The target is a bacterial isoprenyl transferase.

Target sequence: MSNEKELRIERLKEEFFRLGNVPRHVAIIMDGNGRWAKARGLSVKEGHSAGVKAAKAVVKLAREAGVEVLTLYTFSVQNWKRPQFEIGALMKLLSDSAFGEVDELVREGVKVRVSGDLAGLPFAQRKALNMVISRTSAGDKLVLNLALNYGAREEILRATRRIAERASKGELTPKDIDESLFDENLYTAGLPDPDLLIRTSGELRVSNFLLWQIAYAEFYISELLWPDFDSEEFYRALVEFGKRDRRFGGREE

Starting binder sequence: PRPGVTKEEVDRLSRALEKAIEDGDGARVNEVARELDDADPAALERVLNRNFFQVVLGLPLSN

The two are predicted to dock like this:
Amino acid sequence: MSNEKELRIERLKEEFFRLGNVPRHVAIIMDGNGRWAKARGLSVKEGHSAGVKAAKAVVKLAREAGVEVLTLYTFSVQNWKRPQFEIGALMKLLSDSAFGEVDELVREGVKVRVSGDLAGLPFAQRKALNMVISRTSAGDKLVLNLALNYGAREEILRATRRIAERASKGELTPKDIDESLFDENLYTAGLPDPDLLIRTSGELRVSNFLLWQIAYAEFYISELLWPDFDSEEFYRALVEFGKRDRRFGGREE
Amino acid sequence: PRPGVTKEEVDRLSRALEKAIEDGDGARVNEVARELDDADPAALERVLNRNFFQVVLGLPLSN
């Protein structure tokens, strides 16, 4: 990392903390892994691996910045062709080390939850998610909400059906249906709504993500492709968020 | 491990699973993960703990 980049990051951090306006819930649409790889002559696999690395980094950044909830969303990539095994591919050494990525999330006080149809995920993903949800259940420093097998229109329909079922059983009437009741039937029940929605790849659209929950969110559109999203860009987004409240005189409610 | 499963077989399956995860081969990941779960569920959990983000964010969602 260049000396100039380090200085820019420190200035952005100083400005963010001086503004004193920390978003409670940051939601990110992680877009651009494929374009990132194509621009570099790399495989689709390499693009997604770089995107995974950026996702791991942003969890730590959100924790350090004092964000309460971080929601991560990526587009479903169906039926990838297996890349040719590349010469010099890194062979991972098997280790008896007990300290893994889930252990680190536990140590850092991260509580993991999922928005989406967890039961519909493939076996390995379900096992990994059930394990991390269980092991991180006591986390109190950051909620990491992973949007997996998720669509907001499908979520709204699911909530509607759940409410209709209760009404058909006489457990509620139409007049009982308000924002609070609807919120409790979403995957995000119990979480504050997003204050800041970030999307990479320069695309200004929501792509079926948190349609109900983002009604009052500030939007930040990054021109960076997701694997290039780093601490400098993260803090630029946070600083811009803080300035938007200042430009509107702050929120009264 | 389950009765009748050797440490060598568990280690082989663990290495195969990590390779499949690194390769991004979702079908192979799920095939080997089921075999490893049948052989030694704790070994499966150790591999998934080491590779959590790649498994949940870096693999195709198809079975």

All structures and outcomes described here are predictions from a structural model, unverified by experiment.

## Candidate 1

The mutation p.Leu57Val alters a residue in the binder's third helix that grazes target Met30, Val52, Ala55 and Leu148. For this variant, predicted binding deteriorates, and the starting design remains the reference. Valine settles against target Val52 alone, probably because it is too short to reach the other hydrophobic side chains.

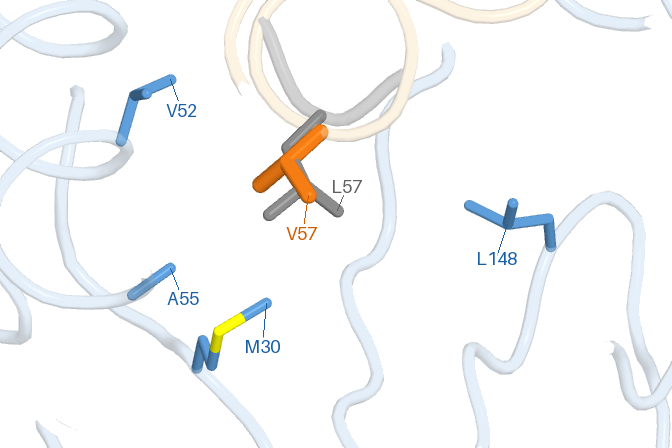
Binder p.Leu57Val with target Met30, Val52, Ala55 and Leu148 in blue, the old side chain in gray and the new one in orange. Each close-up shows one of several predicted models, with close polar atoms joined by dashes; the discussion ignores those that don't recur across predictions.

## Candidate 2

Binder Val56, also in helix 3, rests against target Leu129. The mutation p.Val56Trp is predicted to disfavor binding strongly and is discarded. Tryptophan reaches target Met30, Leu72, Leu146 and Leu148, but the Leu129 contact disappears, as does that between binder Phe52 and target Leu105. The bulky ring may disturb the fit of its neighbors.

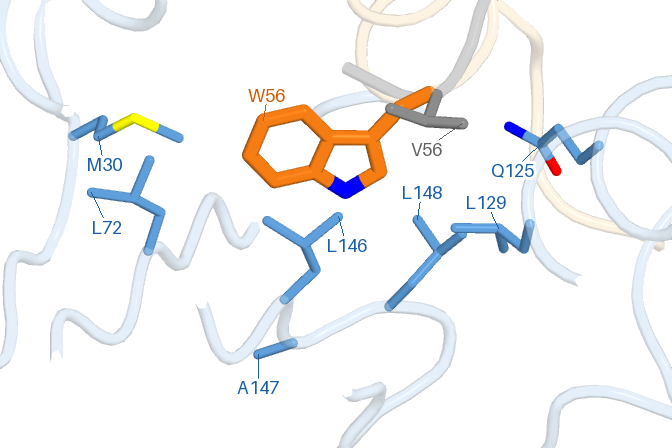
Binder p.Val56Trp near target Met30, Leu72, Leu129, Leu146 and Leu148.

## Candidate 3

Binder Phe53, in helix 3, lies against target Lys56, Val59, Glu101, Leu105 and Leu144, with a backbone hydrogen bond to Glu101. Should the binder carry p.Phe53Met, its predicted affinity falls, so phenylalanine stays. Methionine keeps the hydrogen bond but packs only against target Lys56. A slender, flexible chain apparently cannot fill this pocket as a broad ring does.

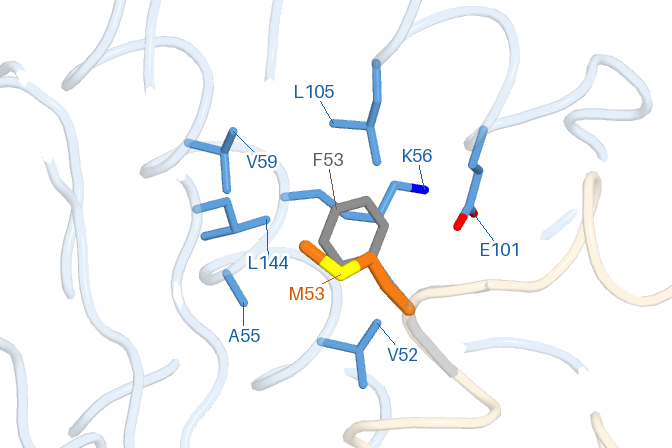
Binder p.Phe53Met among target Lys56, Val59, Glu101, Leu105 and Leu144.

## Candidate 4

Binder Asn30, in helix 2, touches target Pro122 and hydrogen-bonds to the backbone of Phe123 and Ala124. The binder with p.Asn30Phe is expected to bind less avidly than the reference and is set aside. The ring meets target Phe123 but cannot make those hydrogen bonds, which likely matter more than the added nonpolar contact.

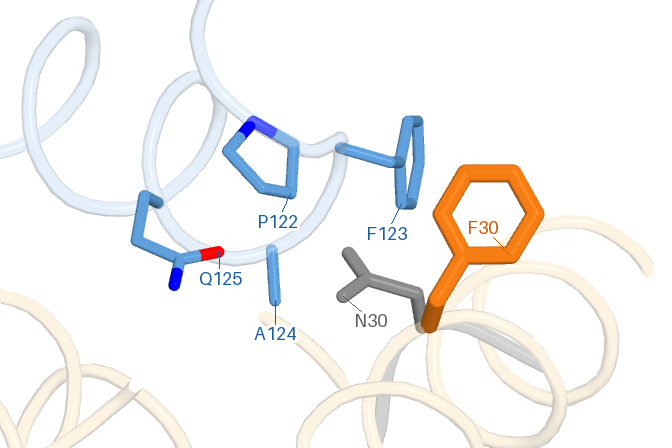
Binder p.Asn30Phe beside target Pro122, Phe123, Ala124 and Gln125.

## Candidate 5

The mutation p.Phe53Asn replaces the binder ring that sits among target Lys56, Val59, Glu101, Leu105 and Leu144. For this variant, modelled binding deteriorates sharply, and the reference stands. Asparagine merely brushes target Val52, the binder shifts position, and binder Asn49 loses its backbone pairing with target Val102. Together with the methionine result, this suggests that a large hydrophobic ring here anchors the helix.

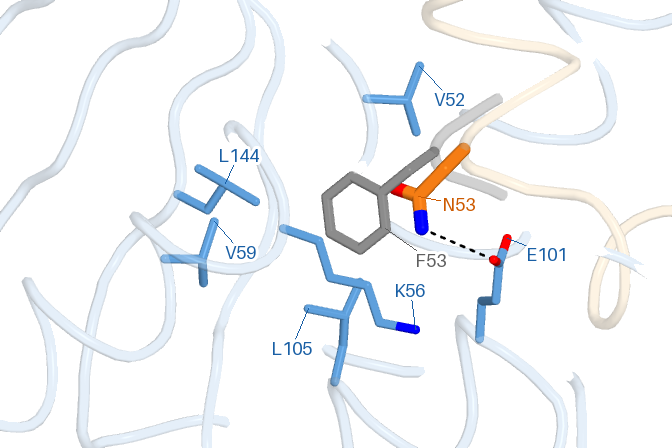
Binder p.Phe53Asn among target Lys56, Val59, Glu101, Leu105 and Leu144.

## Candidate 6

Binder Leu57 lightly contacts target Met30, Val52, Ala55 and Leu148. The mutation p.Leu57Tyr is predicted to disfavor binding and is not kept. Tyrosine presses against target Met30, Thr74, Leu146 and Leu148, so lack of contact does not explain the result. Since valine also fares worse, the site may suit leucine's intermediate size and shape.

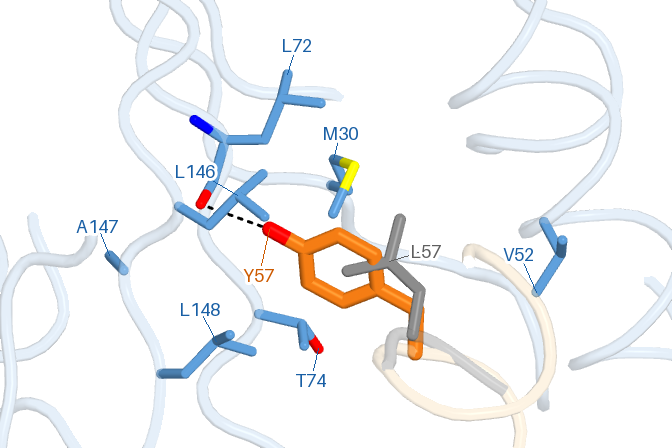
Binder p.Leu57Tyr near target Met30, Thr74, Leu146 and Leu148.

## Candidate 7

Binder Glu22, in helix 1, makes a backbone hydrogen bond to target Lys45. Should the binder carry p.Glu22Leu, its predicted affinity rises, and this candidate becomes the reference. Leucine makes only glancing contact with target Met91, though an uncharged side chain may suit that nonpolar surface better. Binder Ser14 loses touch with target Leu94, and binder Arg50 with target Ser95. Several poorer candidates share these losses, which therefore seem not to decide the outcome.

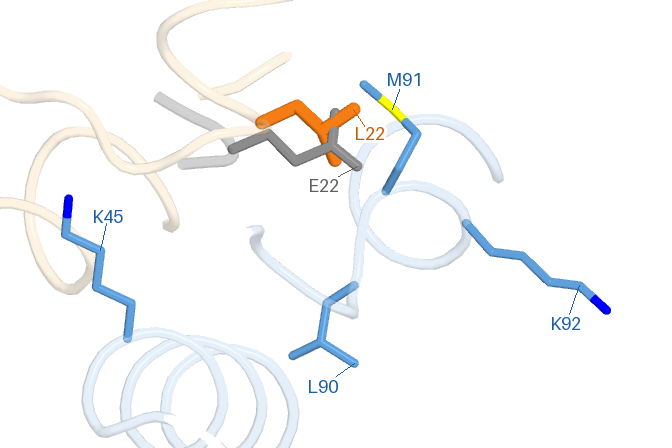
Binder p.Glu22Leu near target Lys45, Leu90 and Met91.

## Candidate 8

This candidate combines p.Leu22Tyr, p.Leu57Thr and p.Asn63Tyr. The original residues make light contacts: binder Leu22 with target Met91, binder Leu57 with target Val52, Ala55, Thr74 and Leu148, and the binder's C-terminal Asn63 with target Pro122. The triple mutant is expected to bind less avidly than the reference and is dropped.

Binder Tyr22 lies against target Lys45, Leu90 and Leu93, and binder Tyr63 against target Pro122, while binder Thr57 only skims target Val52 and Thr74. Losing Leu57 is a plausible cause, given the earlier substitutions there, but the three effects cannot be separated.

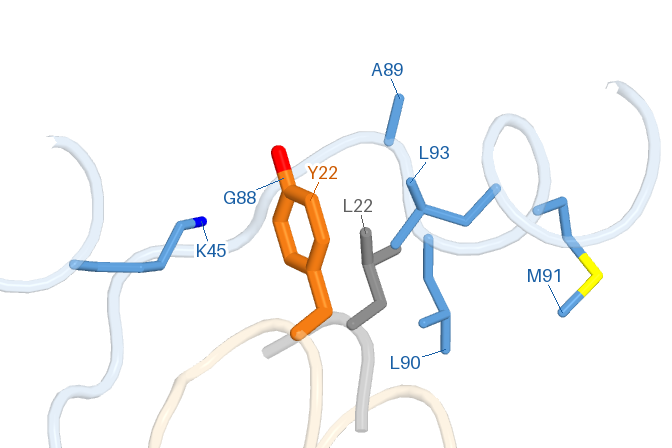
Binder p.Leu22Tyr near target Lys45, Leu90, Met91 and Leu93.

## Candidate 9

Binder Phe52, in helix 3, nestles among target Val102, Leu105, Ala128, Leu129, Val132 and Leu146, and its backbone hydrogen-bonds to Glu101. For the p.Phe52Leu variant, predicted binding deteriorates, leaving the reference unchanged. Leucine preserves the hydrogen bond but no longer reaches target Leu105, Leu129 or Leu146. Hydrophobic character alone seems insufficient when the pocket is left partly empty.

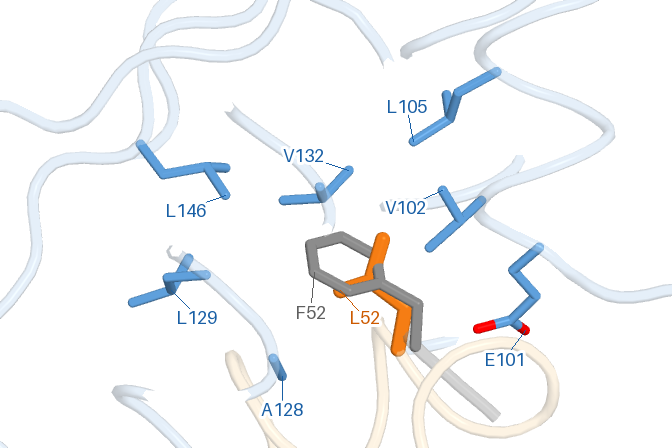
Binder p.Phe52Leu among target Val102, Leu105, Ala128, Leu129, Val132 and Leu146.

## Candidate 10

Binder Asn63, in the terminal loop, grazes target Pro122. The mutation p.Asn63Asp has an essentially neutral influence on computed binding and is not carried forward. Aspartate makes no lasting contact with the target, suggesting that this chain end contributes little.

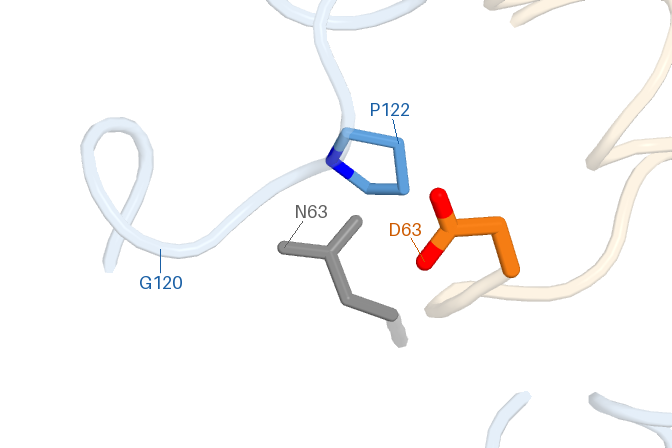
Binder p.Asn63Asp near target Gly120 and Pro122.

## Candidate 11

In the reference, binder Asn30 hydrogen-bonds to the backbone of target Phe123 and Ala124. Should the binder carry p.Asn30Gln, its predicted affinity rises, making this the new reference. Glutamine keeps both bonds, adds another to target Gln125 and rests against target Pro122. Its extra methylene probably extends the amide's reach while preserving the polar chemistry that phenylalanine lacks.

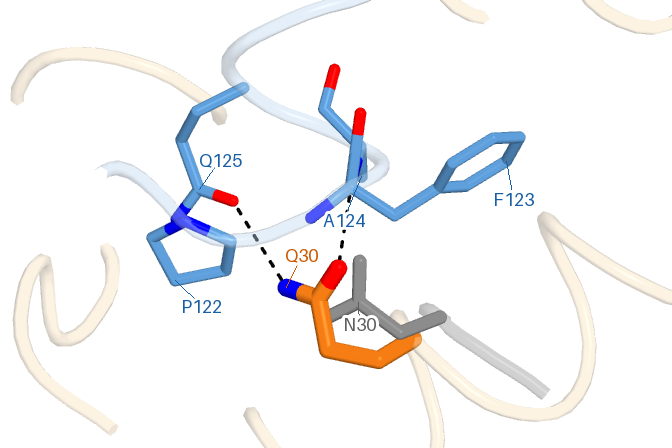
Binder p.Asn30Gln beside target Pro122, Phe123, Ala124 and Gln125.

## Candidate 12

Binder Gly24, in the loop after helix 1, just reaches target Lys45 and Trp80. The binder with p.Gly24Met is expected to bind about as avidly as the reference, and glycine is retained. Methionine leans on both target residues, and the backbone hydrogen bond to Lys45 passes from binder Leu22 to Asp23. However, binder Pro60 and Leu61 lose contact with target Asn79 and Leu148, respectively, so gains and losses may cancel.

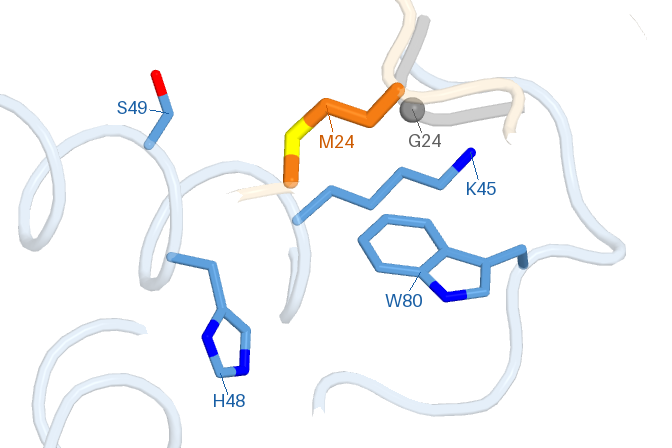
Binder p.Gly24Met near target Lys45 and Trp80.

## Candidate 13

This candidate combines p.Lys19Arg and p.Asp23Ala in helix 1 with p.Gln30Asp. Binder Lys19 brushes target Leu90, and binder Asp23 brushes target Lys45, Trp80, Arg82 and Leu90. Binder Gln30 contacts target Pro122 and hydrogen-bonds to Phe123, Ala124 and Gln125. For this variant, predicted binding deteriorates, and none of the mutations is kept.

Binder Arg19 has no stable partner, and binder Ala23 takes over the backbone bond to target Lys45. Binder Asp30 keeps the bonds to the target backbone but loses that to Gln125. This loss, or removal of the Asp23 charge near target Lys45 and Arg82, could contribute, though neither is tested alone.

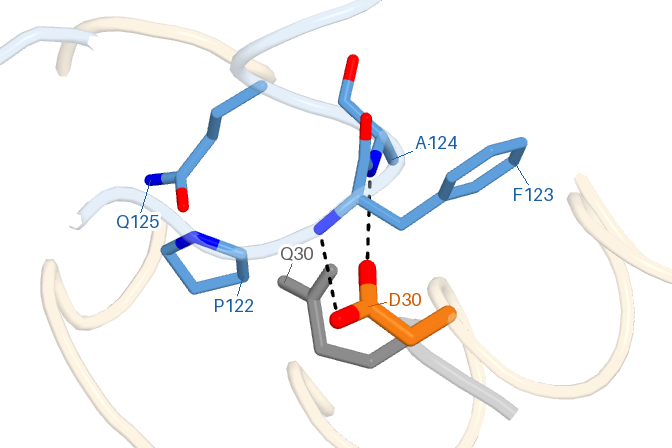
Binder p.Gln30Asp beside target Pro122, Phe123, Ala124 and Gln125.

## Candidate 14

Binder Ala33, in helix 2, sits against target Phe123. The mutation p.Ala33Gly leaves modelled binding about the same, so alanine stays. Glycine makes only faint contact with that ring, while binder Pro60 gains contact with target Trp80. The methyl group appears dispensable, perhaps because other binder residues also cover target Phe123.

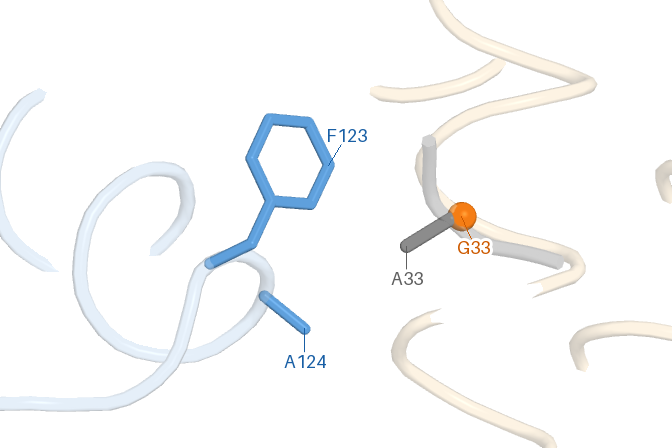
Binder p.Ala33Gly beside target Phe123 and Ala124.

## Candidate 15

This candidate combines p.Pro1Gln, p.Asn51Tyr and p.Gly58Ala. Binder Pro1 has no persistent target contact, binder Asn51 in helix 3 grazes target Glu101, and binder Gly58 in the following loop skims target Val52, Val77 and Trp80. Should the binder carry all three, its predicted affinity rises, and this candidate becomes the reference.

Binder Gln1 still has no steady partner, binder Tyr51 lightly touches target Leu94, Ser95 and Glu101, and binder Ala58 fits against target His48. Binder Gln54 gains a hydrogen bond to target Ser49, and the backbone bond to target Lys45 moves from binder Leu22 to Asp23. Closer packing around helix 3 may help, but no single mutation can be credited.

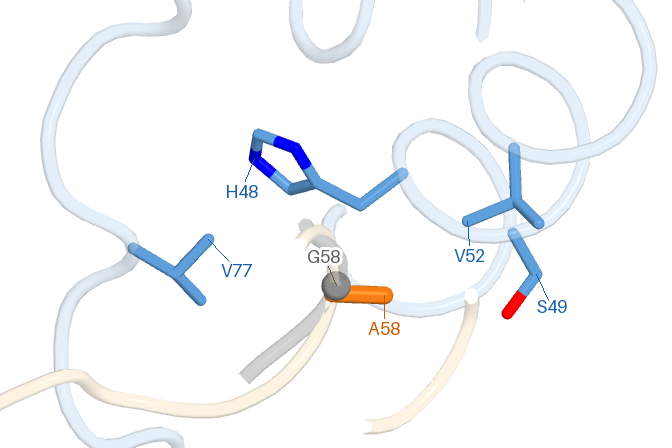
Binder p.Gly58Ala near target His48, Ser49, Val52 and Val77.

## Resulting design and target preferences

The best design is candidate 15, carrying p.Pro1Gln, p.Glu22Leu, p.Asn30Gln, p.Asn51Tyr and p.Gly58Ala. Its interface is modelled with confidence, and its predicted binding is far better than that of the starting design.

Final binder sequence: QRPGVTKEEVDRLSRALEKAILDGDGARVQEVARELDDADPAALERVLNRYFFQVVLALPLSN

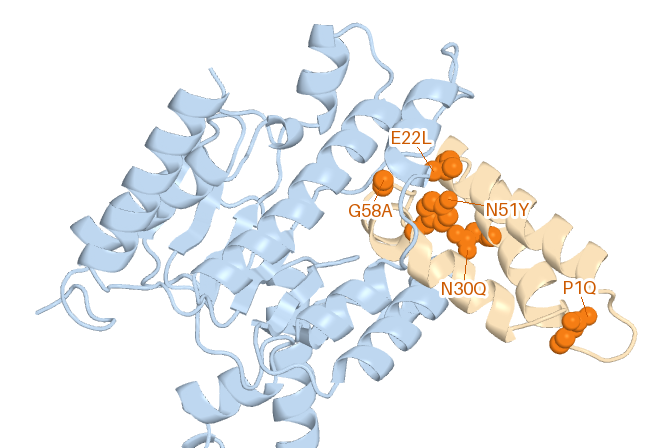
The final complex, with the target in pale blue, the binder in pale orange and side chains that differ from the start as orange spheres.

The predictions favor a closely fitted hydrophobic core on binder helix 3. Binder Phe52 fills the pocket around target Val102, Leu129 and Leu146, and binder Phe53 the one around target Val59, Leu105 and Leu144. Beside them, valine is preferred to tryptophan at binder position 56, and leucine to valine or tyrosine at 57.

At the edges, the predictions favor glutamine at binder position 30, hydrogen-bonding to target Phe123, Ala124 and Gln125, and leucine at 22, which in the final design rests against target Met91 and Leu94. Binder Asn49 bonds to target Glu101, Val102 and Asp103, while binder Asp37 and Glu45 form salt bridges with target Lys127 and Arg135, respectively, although these three binder positions remain untested. Binder positions 24, 33 and 63 tolerate the single substitutions tried.

The predictions argue against shrinking either phenylalanine, above all to a small polar residue at 53, against bulky rings at 56 or 57, and against trading the hydrogen bonds at 30 for nonpolar contact.